Refining a minibinder against an antibiotic biosynthesis monooxygenase

The starting design is a helical minibinder of 84 residues with no reliably predicted position on its target, an antibiotic biosynthesis monooxygenase from Actinomycetota. Nothing here has been measured: all structures and effects on binding are computed.

Target sequence: MILEIACIEIAPENHEAFRTAITRAVDQELSASPGFIDFTLHQGIERPEAYQLHIRWETLEDHTIGFRESERFTAWREIIGGFFVAPPSLEHWSTN

Starting binder sequence: QSLSQRLAGEFARKMLARMSEEEKDAVLAIIREPGGSKKIKELIREYAESDPELRRIYEALKRVNPVADDILIDNVQWHILSRR

The two are predicted to dock like this:
Amino acid sequence: MILEIACIEIAPENHEAFRTAITRAVDQELSASPGFIDFTLHQGIERPEAYQLHIRWETLEDHTIGFRESERFTAWREIIGGFFVAPPSLEHWSTN
Amino acid sequence: QSLSQRLAGEFARKMLARMSEEEKDAVLAIIREPGGSKKIKELIREYAESDPELRRIYEALKRVNPVADDILIDNVQWHILSRR
């Protein structure tokens, strides 16, 4: 089991639009990807412009190959990618 | 920010400095196609293979980040969009 943590930043005026878009992107695309386990969205308290996406996958390759090289990822990026005001960061963590 | 973010940003900026606006538009269009991320990862590797400065950055990033290709495509896309 792998935890993906993606950090993004959005413009202040776009918070509500982003929350609507990410809910749709998760429901329509991410949750249907093989190996997806769950998703939680976290907004920064010290940095409210920042969000962390916490996504659990059965394997690393379910994310990096199965999802990111798929048509679902293309659709996912189309829904939410325009909100980013800084390059996203991406890390993976094991639960040993 | 992190070393990985600094290296990926440096790579993206240098790669894009070698591209025309038409080539940048093509990258954005390819990313939206099915299988587009895979095609852009291959393009990034081609730039790293052909340019010694980009190769140095790419190799440094690969040593510190096992998903370097994914953060590079994210950075390339963002840097194109942020200049528009």

The first candidate carries Pro34→Lys in a binder loop, where the uncertain pose leaves the proline without known partners. It ranks better and becomes the best design so far. Lys34 lies against target Glu71 and forms a salt bridge with it, which probably helps settle the binder in one position.

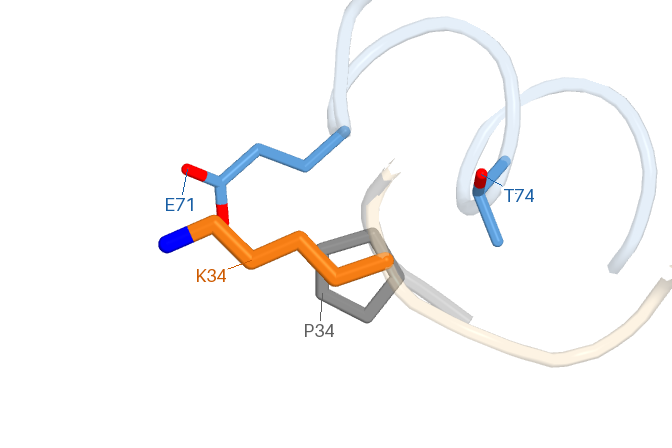
Pro34→Lys near target Glu71 and Thr74, with the old side chain in gray, the new one in orange and target residues in blue. Throughout, dashed lines are the polar contacts of just the one model drawn; only those that persist from model to model count as bonds in the text.

Trp78→Ile changes a residue in the binder's fifth helix that hydrogen-bonds to the backbone of target Phe84 and rests on Val85, Ala86 and Pro87. Predicted binding is far weaker. The pose becomes uncertain, plausibly because isoleucine has neither the indole's broad face nor its hydrogen-bond donor.

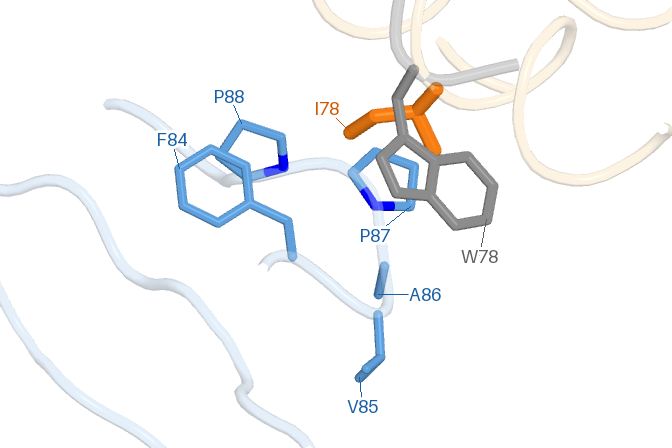
Trp78→Ile laid onto the earlier design's pose, beside target residues Phe84 to Pro88.

Next comes Lys34→Arg/Asp70→Asn/Trp78→Glu. Beforehand, Lys34 pairs with target Glu71, Asp70 makes a salt bridge and a backbone hydrogen bond to target Arg68, and Trp78 covers the target's Phe84 loop. The candidate ranks far worse and has no dependable pose. Losing the tryptophan may be enough to explain this, though the three effects cannot be separated.

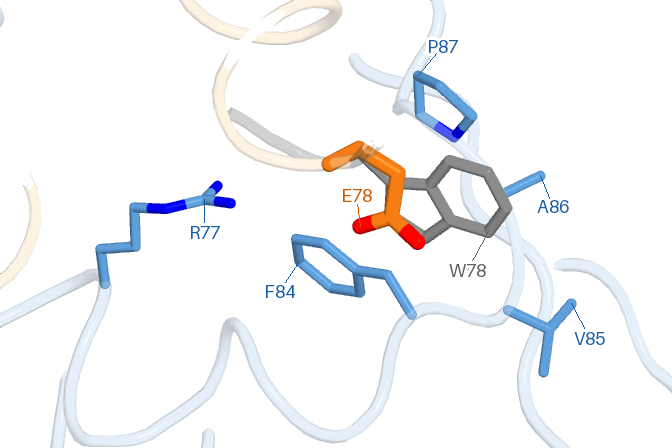
Trp78→Glu with target Arg77 and Phe84 to Pro87.

Asp74→Trp replaces a fifth-helix acid that forms a salt bridge with target Arg68 and touches Pro88. The binder is predicted to bind more weakly. It no longer docks in a defined way, suggesting that bulk cannot stand in for the charge pair.

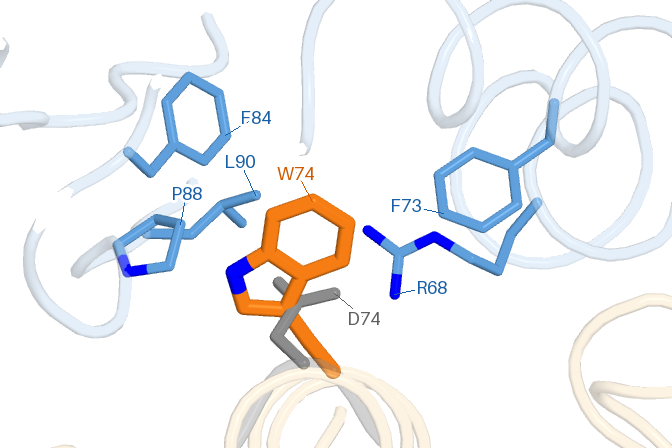
Asp74→Trp among target Arg68, Phe73, Phe84, Pro88 and Leu90.

In the binder's third helix, Lys41→Gln alters a salt-bridge partner of target Glu69. This ranks worse. The placement turns uncertain, probably because neutral glutamine lacks lysine's attraction to the acid.

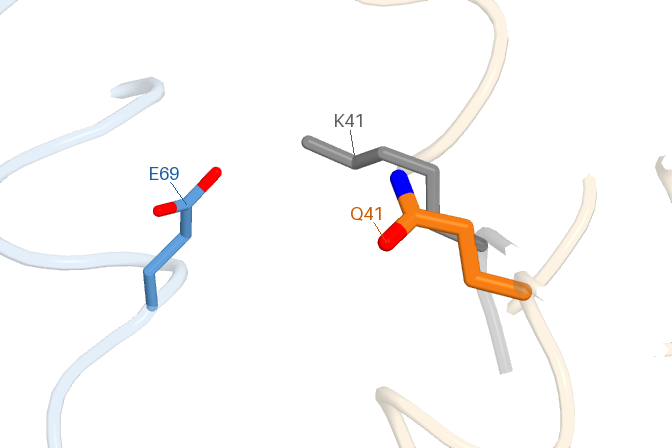
Lys41→Gln beside target Glu69.

Asp74→Glu lengthens the binder acid facing target Arg68 and Pro88 by one carbon. The candidate is predicted to bind far more tightly, and the substitution is kept. Glu74 retains the salt bridge and lies against target Arg68, Pro88 and Leu90, so the extra reach seems to improve packing without sacrificing charge. Elsewhere, binder Ser37 moves its hydrogen bond from target Arg77 to the backbone of Arg68.

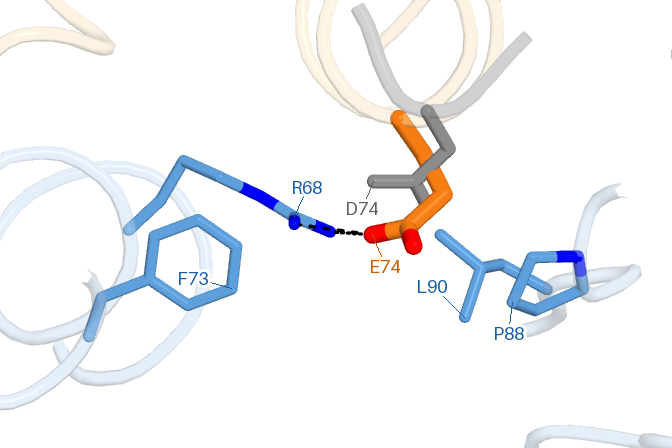
Asp74→Glu with target Arg68, Phe73, Pro88 and Leu90.

Ile73→Phe enlarges the neighboring binder residue, which leans on target Arg68. It ranks far worse than the best design so far. The new ring meets the target's own Phe73, while binder Ile31 loses its backbone hydrogen bond to target Arg77. Making room for the ring may disturb the surrounding fit.

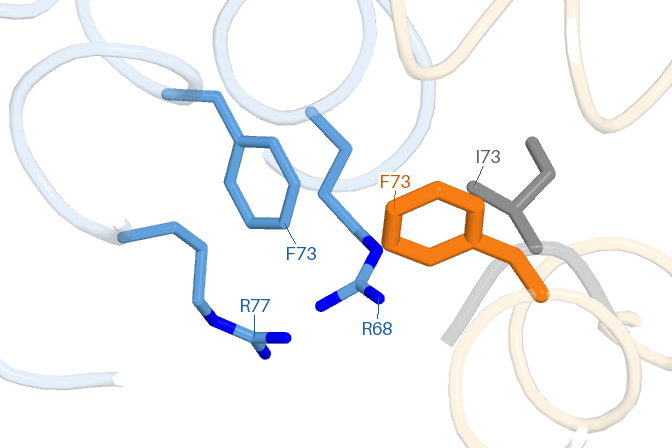
Ile73→Phe near target Arg68, Phe73 and Arg77.

Val76→His changes a fifth-helix residue with no consistent target partner. Binding is predicted to be far weaker, and no clear pose emerges. Interface contacts do not explain this; the larger, more polar ring might upset the binder's own packing.

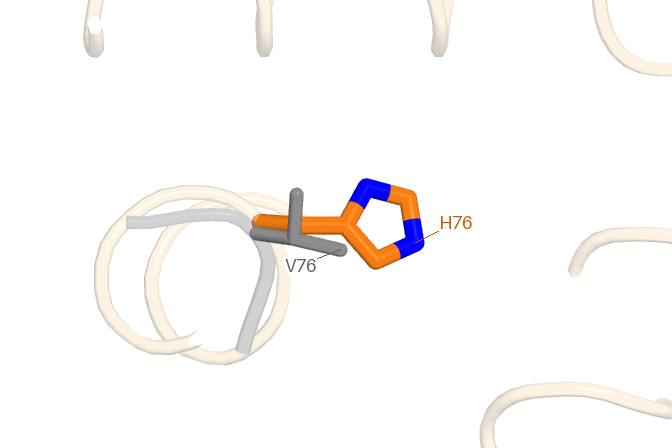
Val76→His, with no target residue near enough to draw.

Glu33→Gly removes the side chain from a binder loop residue whose backbone hydrogen-bonds to target Thr74. The candidate ranks better and is carried forward. Gly33 only grazes target Glu71, but binder Gly35 gains a backbone hydrogen bond to that residue, and binder Gln77 meets target Arg77. A more flexible, less acidic loop may suit this spot.

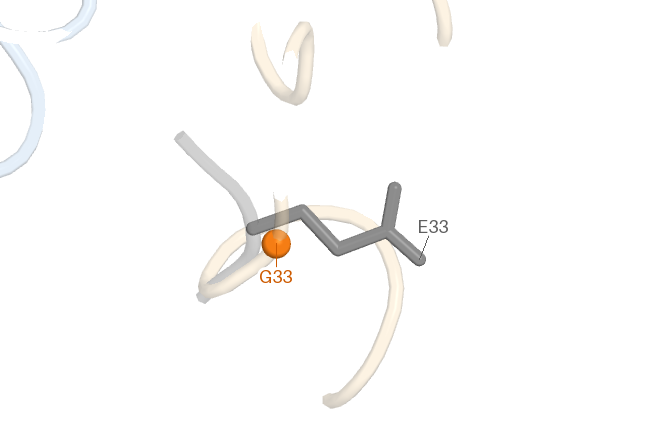
Glu33→Gly, with no target residue within drawing range.

Asn75→Asp puts a charge on a fifth-helix residue that just brushes target Pro87. It ranks worse. Asp75 sits against the proline, where in this pose it probably sheds water without gaining a positive partner.

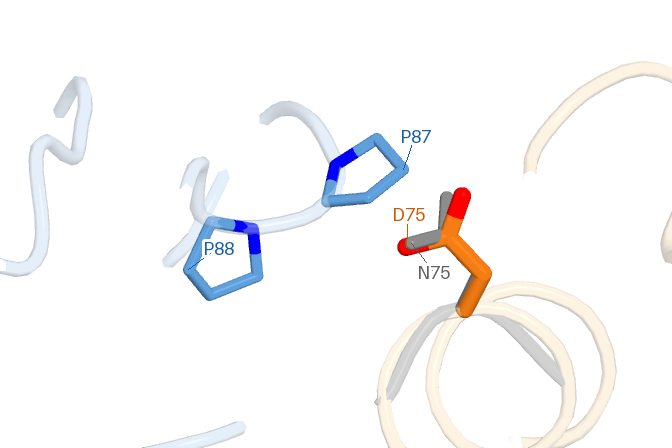
Asn75→Asp beside target Pro87 and Pro88.

Glu74→Asp shortens the binder acid that spans target Arg68, Pro88 and Leu90. Modelled binding becomes far weaker. The salt bridge survives, but packing against Arg68 and Leu90 disappears, supporting the idea that length matters here as well as charge.

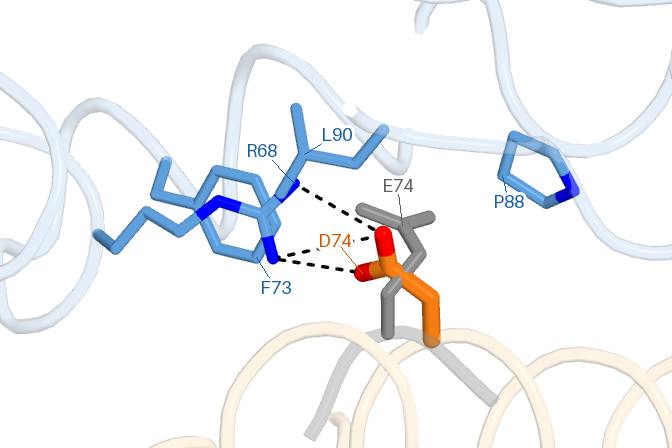
Glu74→Asp with target Arg68, Phe73, Pro88 and Leu90.

Ile31→Met/Ala68→Leu/Asn75→Asp spans the binder's second and fifth helices. The Ile31 backbone hydrogen-bonds to target Arg77, Ala68 has no lasting contact, and Asn75 skims target Pro87. The combination ranks far worse. Met31 adds packing against Arg77, binder Leu68 finds no partner, and Asp75 presses on Pro87, while binder Glu74 leaves target Pro88. The unpaired aspartate may again contribute, but the blame cannot be divided.

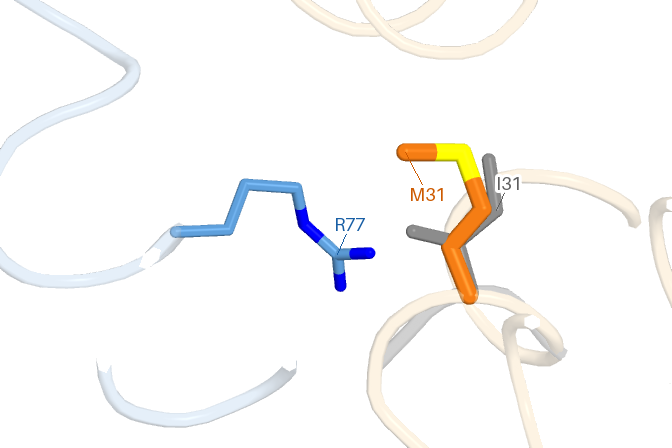
Ile31→Met beside target Arg77.

Ile31→Met/Val67→Ile/His79→Phe alters binder residues that respectively hydrogen-bond to target Arg77, rest on target Leu60 and Thr64, and lightly touch target Pro87. This candidate is predicted to bind far more weakly. Met31 loses the hydrogen bond, Ile67 trades Leu60 for target Leu90 and His92, and Phe79 lies on Pro87. Binder Ser37 and Ile73 stop packing against target Arg68, so the new hydrophobic contacts seem to cost established ones.

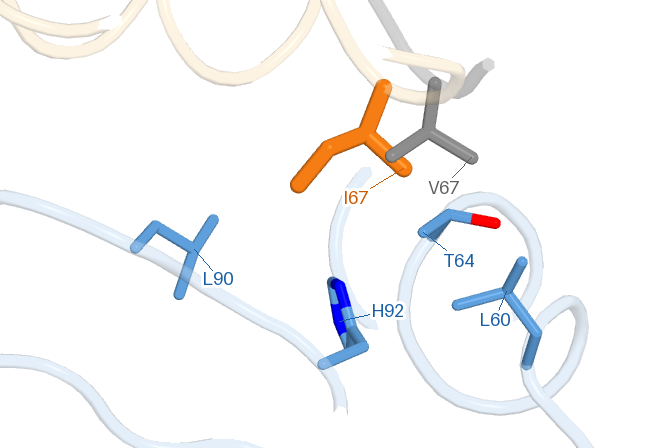
Val67→Ile among target Leu60, Thr64, Leu90 and His92.

Leu81→Phe changes a residue near the end of the fifth helix that lies along target Arg77. It ranks worse. The ring reaches target Glu78 and Gly81 instead, and binder Gly35 loses its hydrogen bond to target Glu71, perhaps because the added bulk nudges the binder aside.

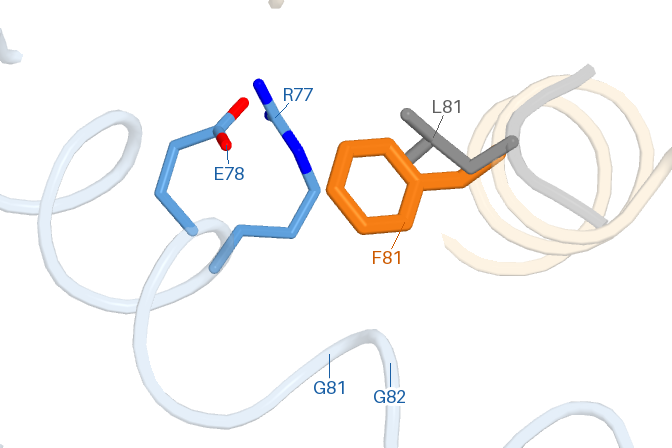
Leu81→Phe with target Arg77, Glu78, Gly81 and Gly82.

Another candidate combines Gln5→Arg/Ser37→Phe/Asp70→Tyr. Gln5 touches target Ser89, Ser37 hydrogen-bonds to the backbone of target Arg68, and Asp70 pairs with that arginine while resting on target Thr64. The result ranks far worse, with no trustworthy pose. Aromatic rings probably crowd Arg68 and deprive it of polar partners, although no substitution is isolated.

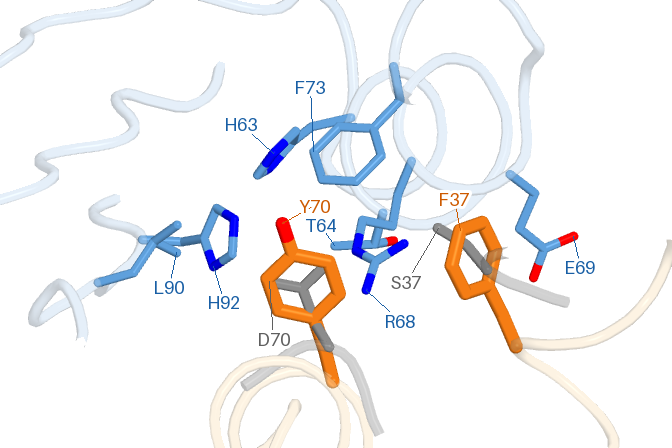
Asp70→Tyr and Ser37→Phe around target Thr64, Arg68, Glu69 and their neighbors.

Glu74→Arg/Asn75→Asp/Leu81→Tyr replaces, in order, a salt-bridge partner of target Arg68, a glancing neighbor of target Pro87 and a residue resting on target Arg77. Expected binding is far weaker. Binder Arg74 hydrogen-bonds to the backbone of target Pro88, and Tyr81 to target Glu78, but Arg74 also brings positive charge close to Arg68. That repulsion is a likely contributor, as is the lost hydrogen bond between binder Trp78 and target Phe84.

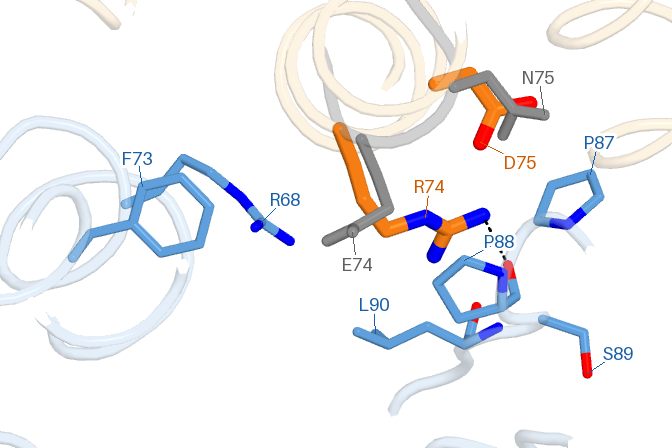
Glu74→Arg and Asn75→Asp near target Arg68, Phe73 and Pro87 to Leu90.

Gln5→Asn shortens a first-helix amide that touches target Ser89. It ranks about the same, so Gln5 stays. Asn5 keeps that contact and adds a hydrogen bond to the backbone of target Leu90, which may do little more than replace one to water.

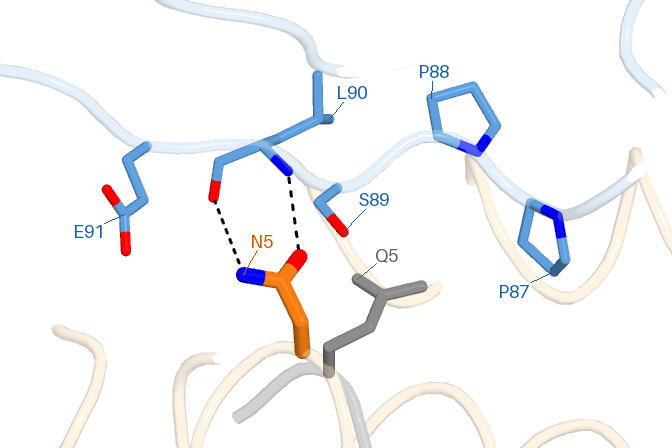
Gln5→Asn alongside target residues Pro87 to Glu91.

Val67→Ile, now alone, adds one carbon to the binder loop residue on target Leu60 and Thr64. The candidate ranks far worse. Its position is no longer well defined, suggesting little spare room here and a possible cause for the earlier loss involving Ile67.

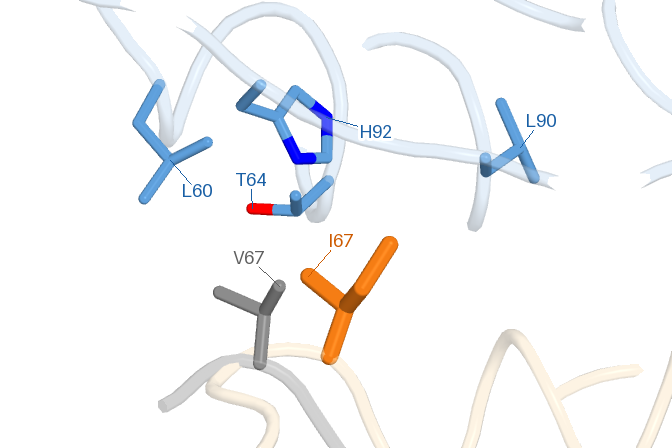
Val67→Ile with target Leu60, Thr64, Leu90 and His92.

Ala68→Leu/Asn75→Asp/Val76→His changes three fifth-helix residues, of which Asn75 grazes target Pro87 and the others have no regular partner. The candidate is predicted to bind more tightly, and all three substitutions are kept. The pose shifts: binder Leu68 settles on target Leu90 and His92, Asp75 forms salt bridges with target Arg68 and Arg77, and His76 lies against target Pro87. Asp75 and His76 each lost ground alone, so the gain appears cooperative, with the new pose giving the aspartate the positive partners it lacked.

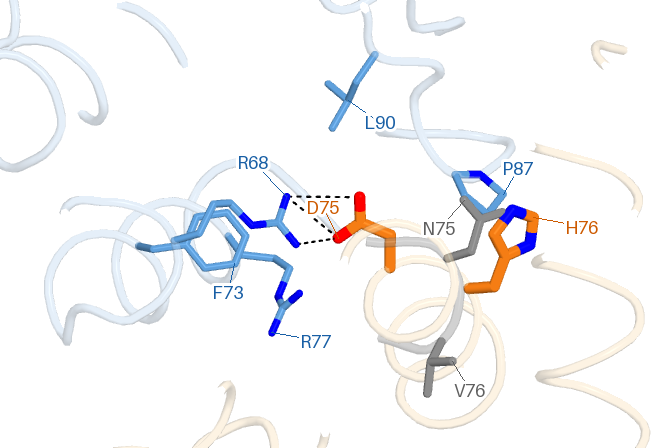
Asn75→Asp and Val76→His with target Arg68, Phe73, Arg77, Pro87 and Leu90.

This candidate is the best overall, carrying Glu33→Gly/Pro34→Lys/Ala68→Leu/Asp74→Glu/Asn75→Asp/Val76→His. It ranks far better than the start, and its interface is predicted with confidence.

Final binder sequence: QSLSQRLAGEFARKMLARMSEEEKDAVLAIIRGKGGSKKIKELIREYAESDPELRRIYEALKRVNPVLDDILIEDHQWHILSRR

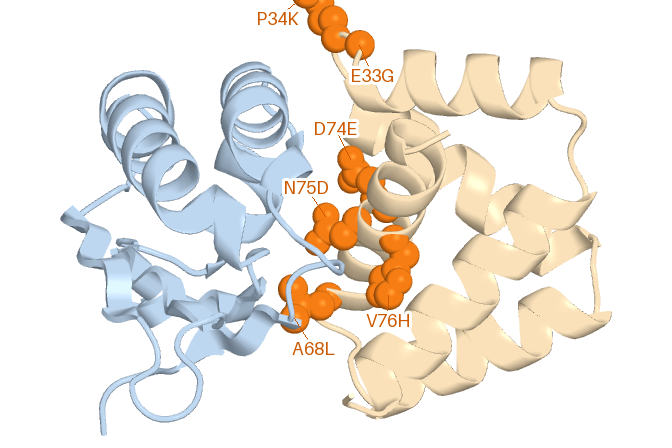
The whole final complex, with the target in pale blue, the binder in pale orange and side chains that differ from the start as orange spheres.

The predictions favor a binder that matches both kinds of charge on this target. Target Arg68 and Arg77 call for acids on the fifth helix: glutamate rather than aspartate at binder position 74, and aspartate at 75 when Leu68 and His76 accompany it. Target Glu71, Glu69 and Glu78 pair with binder Lys34, Lys41 and Arg32 respectively, and glycine is favored over glutamate at binder position 33.

Around those charges, the preferred packing places binder Val67 on target Leu60, binder Leu68 on target Leu90 and His92, and binder His76 and His79 on target Pro87. Small, polar Ser37 of the binder reaches the backbone of target Arg68. Binder Trp78 looks worth keeping, though in the final pose it rests on target Arg77 and Gly81, leaving the backbone of target Phe84 to binder Arg83. The predictions argue against positive charge beside target Arg68, an unpaired acid against target Pro87, neutralizing binder Lys41, and extra bulk at binder positions 67, 73 and 81.